# Side-chain changes in a nanobody against an ACT domain-containing protein

The starting design is a 122-residue nanobody that sits mainly against the strands of its target, an ACT domain-containing protein from the FCB group of bacteria.

Target sequence: MSIAVHEVEYYYAVTKNKPGEAKRLLEFLSEKSVNLLAFTAFPVDDDQSQMDFFPSDPEQLKKAAEDAGISLVGPRRAFLIQGEDKIGALYDLHLKLSNEGINVHASNAVVDGTGRFGYIIWVKKDDYRKASEALKASDWRTIHTSPPGGK

Starting nanobody: QVQLVESGGGSVQPGGSLRLSCVVSGYTDDIAAVGWFRQVPGKGLEWVSGIYLDVGSPYYADSVKGRFTISQDNAKNTVYLQMNSLKPEDTAMYYCAASEFFFGPNSIYDYWGKGTQVTVSS

Computed backbone of the complex, before any changes:
């Protein structure tokens, strides 16, 4: 089974649950062509929602937010796991963390229709480095391109 | 270590007011939110109110909305709960709690104070 574990940054914003605020968020994402590895949104109360942004390029997200006047909180860190969607794919990962006494504070997993999955886990800051070592995580940005024009 | 210390509890008559304080110390830059919970003896914890430390956005349970106000100081290391129009059913031990991650009012809170008693006697 082939899985990749990445250290990723995320940022969050708290917005009002009003039509104009949703449109503003959508315009923010679309106009700047911000590439997100993941996005979560959930209500805080009847009037407010929290939205978490996991950018592939944190500087792109931060610049776009600045230009849009949107207040982001971050960076915060999590792990992004990608791999083949097979039985027990996540069991071995959780076993490694359990063997180090690391509690997963929250998680979210998604499969695509092609037999692969994405998985986000959050651990407490004091456990982050130990978790990264146990999972053999790499920074998302260090692994993505072959040099252009190679020969 | 993150530590939380509550103060400002006491006894008041119905309709009275109290202001609770929660001093947050330690590694506070990792804390996303501070909340207040209360517990009546023999019952479970009830979430009361919370505030995002970096944004300053408050949020409230329906049972206290309009009567309680949560706020923070300019240094963002003390969180206050102003409790007005107190009722006998507000009698409880009040705890402040902090979370490194906030996923709504039902989030797991990682750090807890020891509590401060509020008593509203008829």
């Amino acid at each position: 089974m082939s899985i990749a574990v990445h250290e990723v940054e995320y940022y969050y914003a708290v917005t009002k649950n009003k039509p104009g605020e949703a449109k503003r968020l959508l315009e923010f994402l679309s106009e700047k062509s911000v590439n997100l590895l993941a996005f979560t949104a959930f209500p805080v109360d009847d009037d407010q929602s929290q939205m978490d942004f996991f950018p592939s390029d944190p500087e792109q997200l931060k610049k776009a937010a600045e230009d849009a006047g949107i207040s982001l909180v971050g960076p915060r860190r999590a792990f992004l796991i990608q791999g083949e969607d097979k039985i027990g794919a996540l069991y071995d990962l959780h076993l490694k963390l359990s063997n180090e006494g690391i509690n997963v504070h929250a998680s979210n997993a998604v499969v695509d229709g092609t037999g692969r999955f994405g998985y986000i886990i959050w651990v407490k800051k004091d456990d982050y480095r130990k978790a990264s070592e146990a999972l053999k995580a790499s920074d998302w940005r260090t692994i993505h391109t072959s040099p252009p024009g190679g020969k | 270590q993150v530590q939380l210390v509550e103060s400002g509890g006491g006894s008041v008559q119905p309709g009275g007011s109290l202001r609770l304080s929660c001093v947050v110390s330690g590694y506070t830059d990792d804390i996303a939110a501070v909340g207040w919970f209360r517990q009546v003896p023999g019952k479970g914890l009830e979430w009361v109110s919370g505030i995002y430390l970096d944004v300053g956005s408050p949020y409230y349970a329906d049972s206290v909305k309009g009567r309680f106000t949560i706020s923070q100081d300019n240094a963002k290391n003390t969180v206050y709960l102003q409790m007005n129009s107190l009722k006998p059913e507000d009698t409880a031990m009040y705890y402040c709690a902090a979370s490194e991650f906030f996923f709504g009012p039902n989030s797991i809170y990682d750090y807890w104070g020891k509590g401060t008693q509020v008593t509203v006697s008829s």

Numbering runs sequentially along each chain, with no antibody scheme. All structures and outcomes here are a model's predictions, and real binding may differ.

In CDR2, Y52 lies across target Y12, V14, V44 and Q50. CDR3 brings F101, F102 and F103 against a surface that includes target F42, V44, H105 and W122. Binder D30, E100 and D110 gather around target R76, K124 and K125. This design is the first baseline, and each mutant is built from and compared with the best design so far.

## A32M and S57T

Binder A32 only grazes target Y12 and R76, and S57 does the same at target V14 and Q48. The mutant comes out ahead in the prediction and becomes the baseline.

M32 now rests against Y12 and R76, T57 stays peripheral, and binder K65 gains a salt bridge to target D47. Methionine plausibly fills space that alanine leaves empty, though the two changes are not separated.

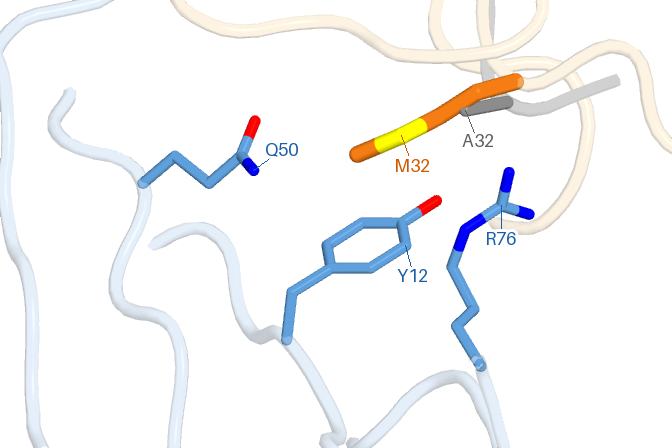
A32M beside target Y12, Q50 and R76, with the old side chain gray, the new one orange and target residues blue. In every panel, a dashed line is a polar contact in that particular model; only those that persist from model to model count as bonds in the text.

## Y52W and D110A

Besides covering its patch, binder Y52 hydrogen-bonds to target Q50, while D110 forms a salt bridge with target K124. Predicted binding is far weaker, so the baseline stays.

The model cannot place this mutant with confidence, leaving no contacts to interpret. Tryptophan may be too bulky, the lost charge may matter, or both.

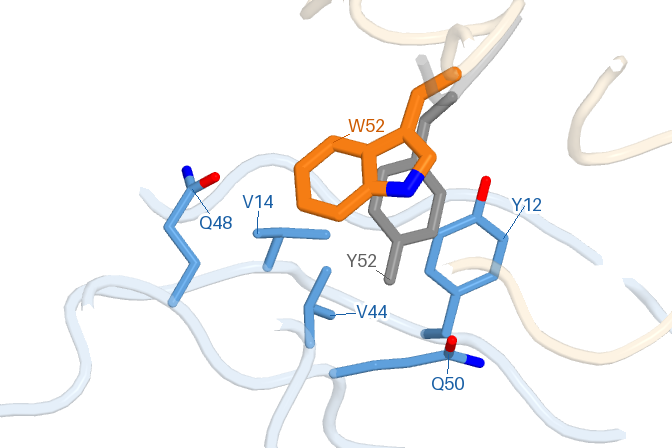
Y52W with target Y12, V14, V44, Q48 and Q50.

## Y52L

Here the tyrosine lying over target Y12, V14, V44 and Q50 is changed alone. The prediction is about level with the baseline, which is kept.

Leucine only brushes V14, V44 and Q50, and the hydrogen bond goes. So do the contacts of binder K65 with target D47 and binder P105 with target V44. The contacts don't explain why this costs so little, but neither the ring nor its hydroxyl seems essential here.

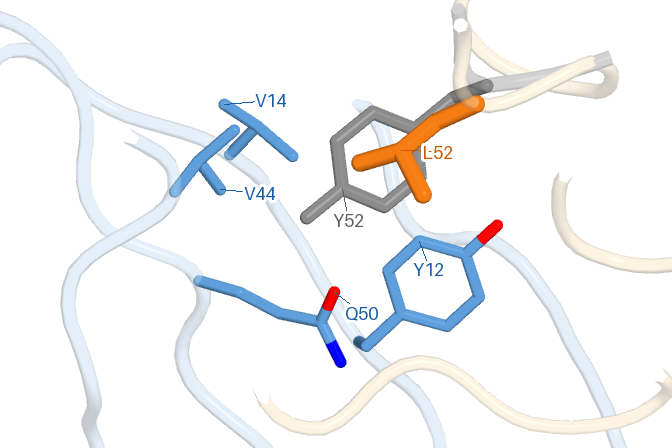
Y52L with target Y12, V14, V44 and Q50.

## M32A and Y52F

Binder M32, which leans on target Y12 and R76, returns to alanine, and Y52 loses the hydroxyl available to target Q50. This is computed to be strongly unfavorable, and neither change is kept.

F52 covers the same patch without the hydrogen bond, A32 hardly reaches its neighbors, and binder P105 leaves target V44. Since leucine also lacks the hydroxyl and is tolerated, suspicion falls on M32A, although it is not tested alone.

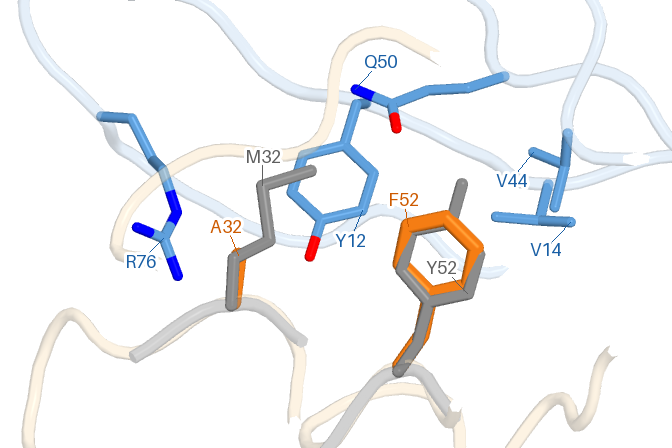
Y52F and M32A with target Y12, V14, V44, Q50 and R76.

## P58R and P105V

Binder P58 makes a backbone hydrogen bond to target Q48, and P105 sits against target V44. By the model, the mutant is about as likely to bind, and the baseline stands.

R58 keeps the bond, which needs no particular side chain. V105 makes only slight contact with V44, and binder K65 loses its bridge to target D47. Neither proline appears critical.

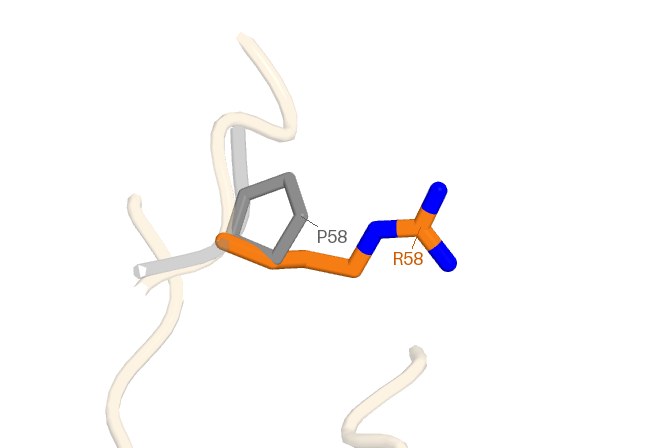
P58R, with no target residue near enough to draw.

## Y52R and Y111G

Binder Y52 spans the patch around target V14 and V44, whereas Y111 just skims target K124. The pair comes out behind in the prediction and is dropped.

R52 keeps V44 and the hydrogen bond to target Q50 but gives up Y12 and V14, and G111 makes no lasting contact. CDR2 rearranges: D54, V55 and T57 gain contacts, while those to target V73, Q48 and V44 from D54, P58 and Y59 are lost. A charge may suit this largely nonpolar patch poorly, or glycine may loosen the base of CDR3.

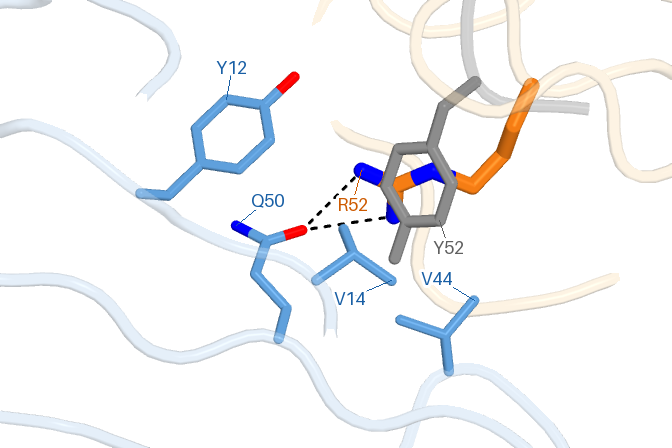
Y52R with target Y12, V14, V44 and Q50.

## Y59G and E100T

Binder Y59 lies against target V44 and D45. E100 contacts target K124 and hydrogen-bonds to the backbone of K125, while its own backbone bonds to R76. Predicted binding is weaker, and the baseline holds.

Both replacements are left with faint contacts. Binder D29 takes over from D30 in bridging target K125, and F101 shifts from target H105 and V123 toward A106. Shortening either side chain could account for the loss.

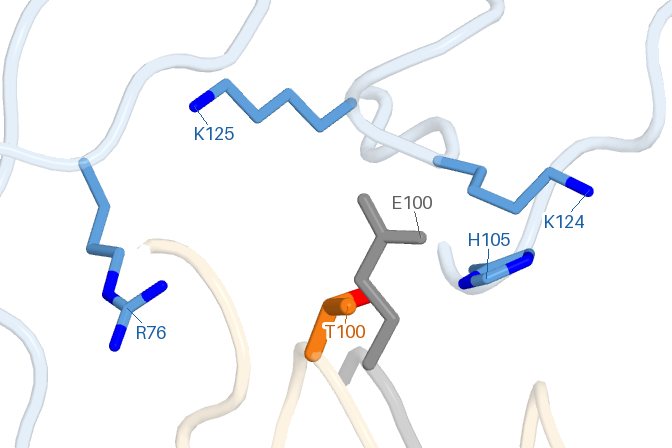
E100T with target R76, H105, K124 and K125.

## V55I

Binder V55 is at the edge of the interface, just within reach of target V73. Isoleucine is computed to be favorable, and this mutant becomes the baseline.

I55 settles against target V14, so the extra carbon probably extends the nonpolar contact beside Y52. Binder Y60 gains a backbone hydrogen bond to target D45, and F102 replaces F103 against target F42 while losing its backbone bond to Q50.

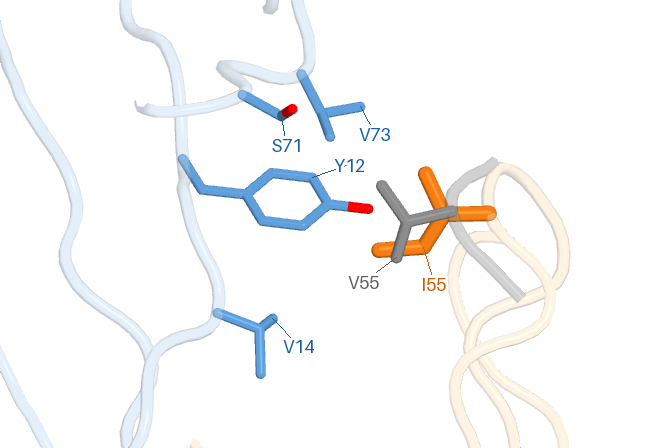
V55I with target Y12, V14, S71 and V73.

## M32L, I55P and D110N

In this baseline, M32 meets target Y12 and R76, I55 meets target V14, and D110 only lightly touches target H105 and K124. The mutant is much less likely to bind, by the model, and is discarded.

No reliable binding position emerges. Leucine branches where methionine is flexible, proline restricts the CDR2 backbone, and asparagine removes a charge, so any of them could be responsible.

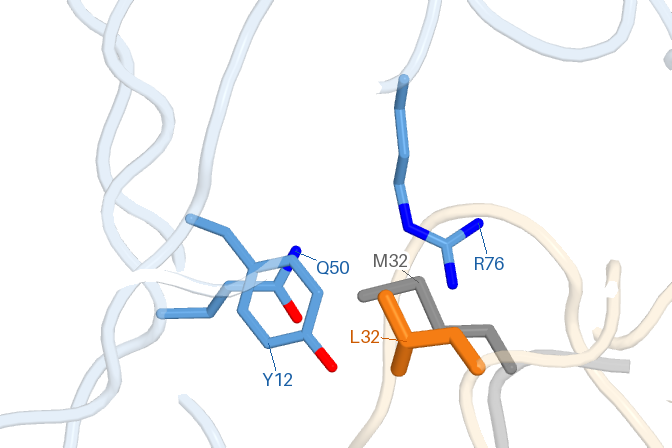
M32L with target Y12, Q50 and R76.

## P58A, F103L and S107G

Binder P58 has its backbone bond to target Q48, F103 rests on target A106 and W122, and S107 has no persistent contact. The mutant falls far behind in the prediction, leaving the baseline unchanged.

A58 loses the bond, L103 moves to target V44, and G107 stays clear of the target. Binder F102 leaves V44 and F101 leaves target K124, despite new contacts elsewhere. CDR3 seems to be reseated, perhaps helped by glycine's flexibility, but no single cause stands out.

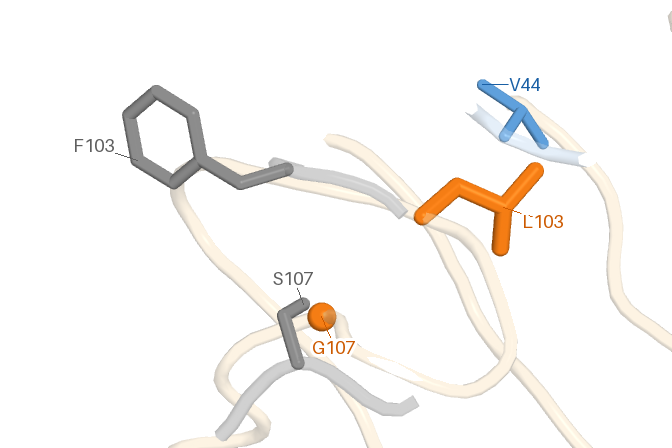
F103L and S107G with target V44, the old binder overlaid on the new pose.

## D54A

Binder D54 sits against target V73. With alanine there, predicted binding is weaker, and the change is not kept.

A54 touches target Y12 instead. Binder T57 and Y59 gain hydrogen bonds, but Y52 loses its close fit to target Q50 and P58 its bond to target Q48. The cost may come from this shift of CDR2 more than from the missing acid itself.

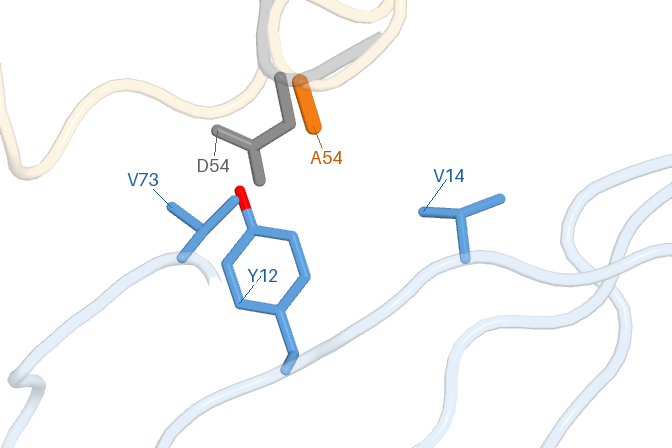
D54A with target Y12, V14 and V73, the old binder overlaid on the new pose.

## L53V, D54A and F103L

Binder L53 has no regular target contact, D54 touches target V73, and F103 touches target A106 and W122. Together the changes come out ahead in the prediction, and all three enter the baseline.

A54 stays on V73 this time, while neither V53 nor L103 holds a contact. Binder D30 is no longer close to the like charge of target D126, but Y60 and P105 lose contacts too, so the interface does not readily explain the gain. V53 might help CDR2 accommodate alanine. Both D54A and F103L appear in earlier unfavorable mutants, which suggests their effects depend on context.

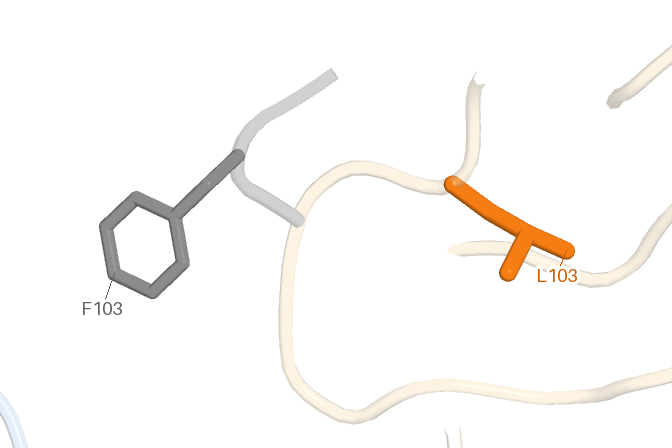
F103L, with the old binder overlaid on the new pose and no target residue near enough to draw.

## D30G, Y52S and E100R

Binder D30 forms a salt bridge with target K125, Y52 covers the patch around target V14, and E100 lies by target K124 and K125. The combination is computed to be highly unfavorable and is dropped.

The model finds no dependable arrangement for the complex. Removing one acid, reversing another and shrinking a large side chain probably weakens both ends of the interface at once.

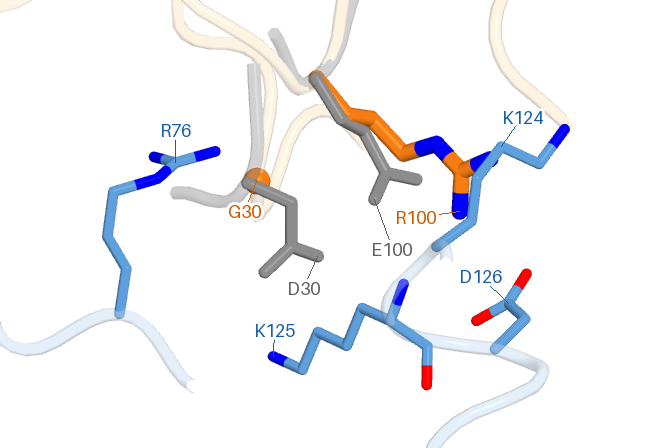
E100R and D30G with target R76, K124, K125 and D126, the mutant overlaid on the earlier design's pose.

## P58Q and F101Y

Binder P58 bonds to target Q48 through its backbone, and F101 nestles among target H105, W122, V123 and K124. The mutant is less likely to bind, by the model, so the baseline remains.

Q58 preserves the bond. Y101 keeps H105 and W122 but loses V123 and K124, and binder A54 and F102 lose target V73 and F42 as other contacts form. Given that position 58 tolerates arginine in an earlier mutant, a poorly fitting hydroxyl at 101 is the likelier cause, though unproven.

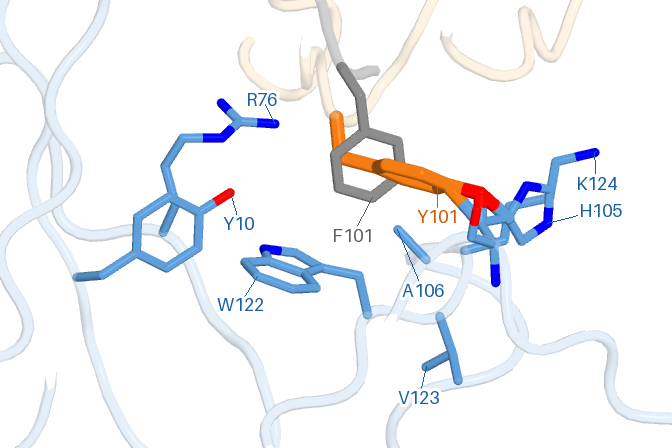
F101Y with target residues including H105, W122, V123 and K124.

## E100R

Binder E100, surrounded by target R76, K124 and K125, has its charge reversed with no other change. Predicted binding is much weaker, and glutamate stays.

R100 retains the backbone bond to R76 but loses the bond to K125 and places a positive charge near K124. Binder D29 replaces D30 in the K125 bridge, D110 leaves K124, and Y59 leaves target V44. Repulsion and the lost hydrogen bond are the likely reasons.

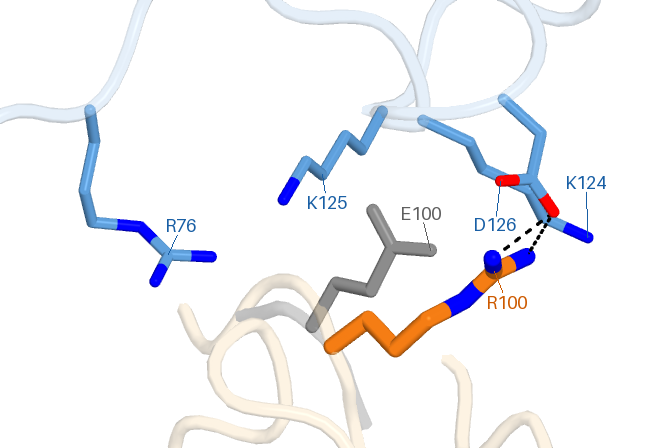
E100R with target R76, K124, K125 and D126.

## The best design and what the target wants

The best design carries A32M, L53V, D54A, V55I, S57T and F103L. It comes out far ahead of the start in the prediction, with a confidently modelled interface.

Final nanobody: QVQLVESGGGSVQPGGSLRLSCVVSGYTDDIMAVGWFRQVPGKGLEWVSGIYVAIGTPYYADSVKGRFTISQDNAKNTVYLQMNSLKPEDTAMYYCAASEFFLGPNSIYDYWGKGTQVTVSS

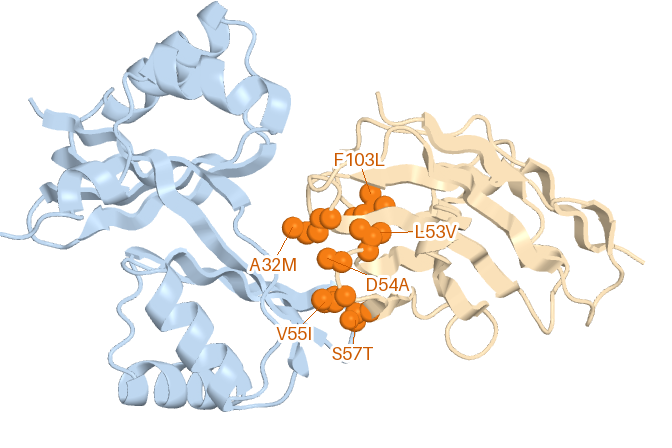
The whole final complex, with the target pale blue, the binder pale orange and side chains that differ from the start as orange spheres.

The predictions favor acidic side chains facing target R76, K124 and K125. The evidence is clearest for binder E100, while D30 and D110, which form salt bridges, are changed only alongside other residues.

Across the strands, they favor well-fitted nonpolar contact: binder I55 on target V14, M32 on Y12 and R76, F101 among H105, W122, V123 and K124, F102 on F42 and V44, and Y59 on V44. Of these, only the benefit of I55 is isolated. Binder position 52 accepts tyrosine or leucine, and positions 58 and 105 appear to have some latitude.

Above all, the predictions argue against a positive charge at binder position 100. More tentatively, they disfavor shrinking M32 or Y59, adding a hydroxyl to F101, and putting tryptophan, arginine or serine at 52. Alanine at 54 and leucine at 103 are favored only together and with V53, so they are best carried as a set.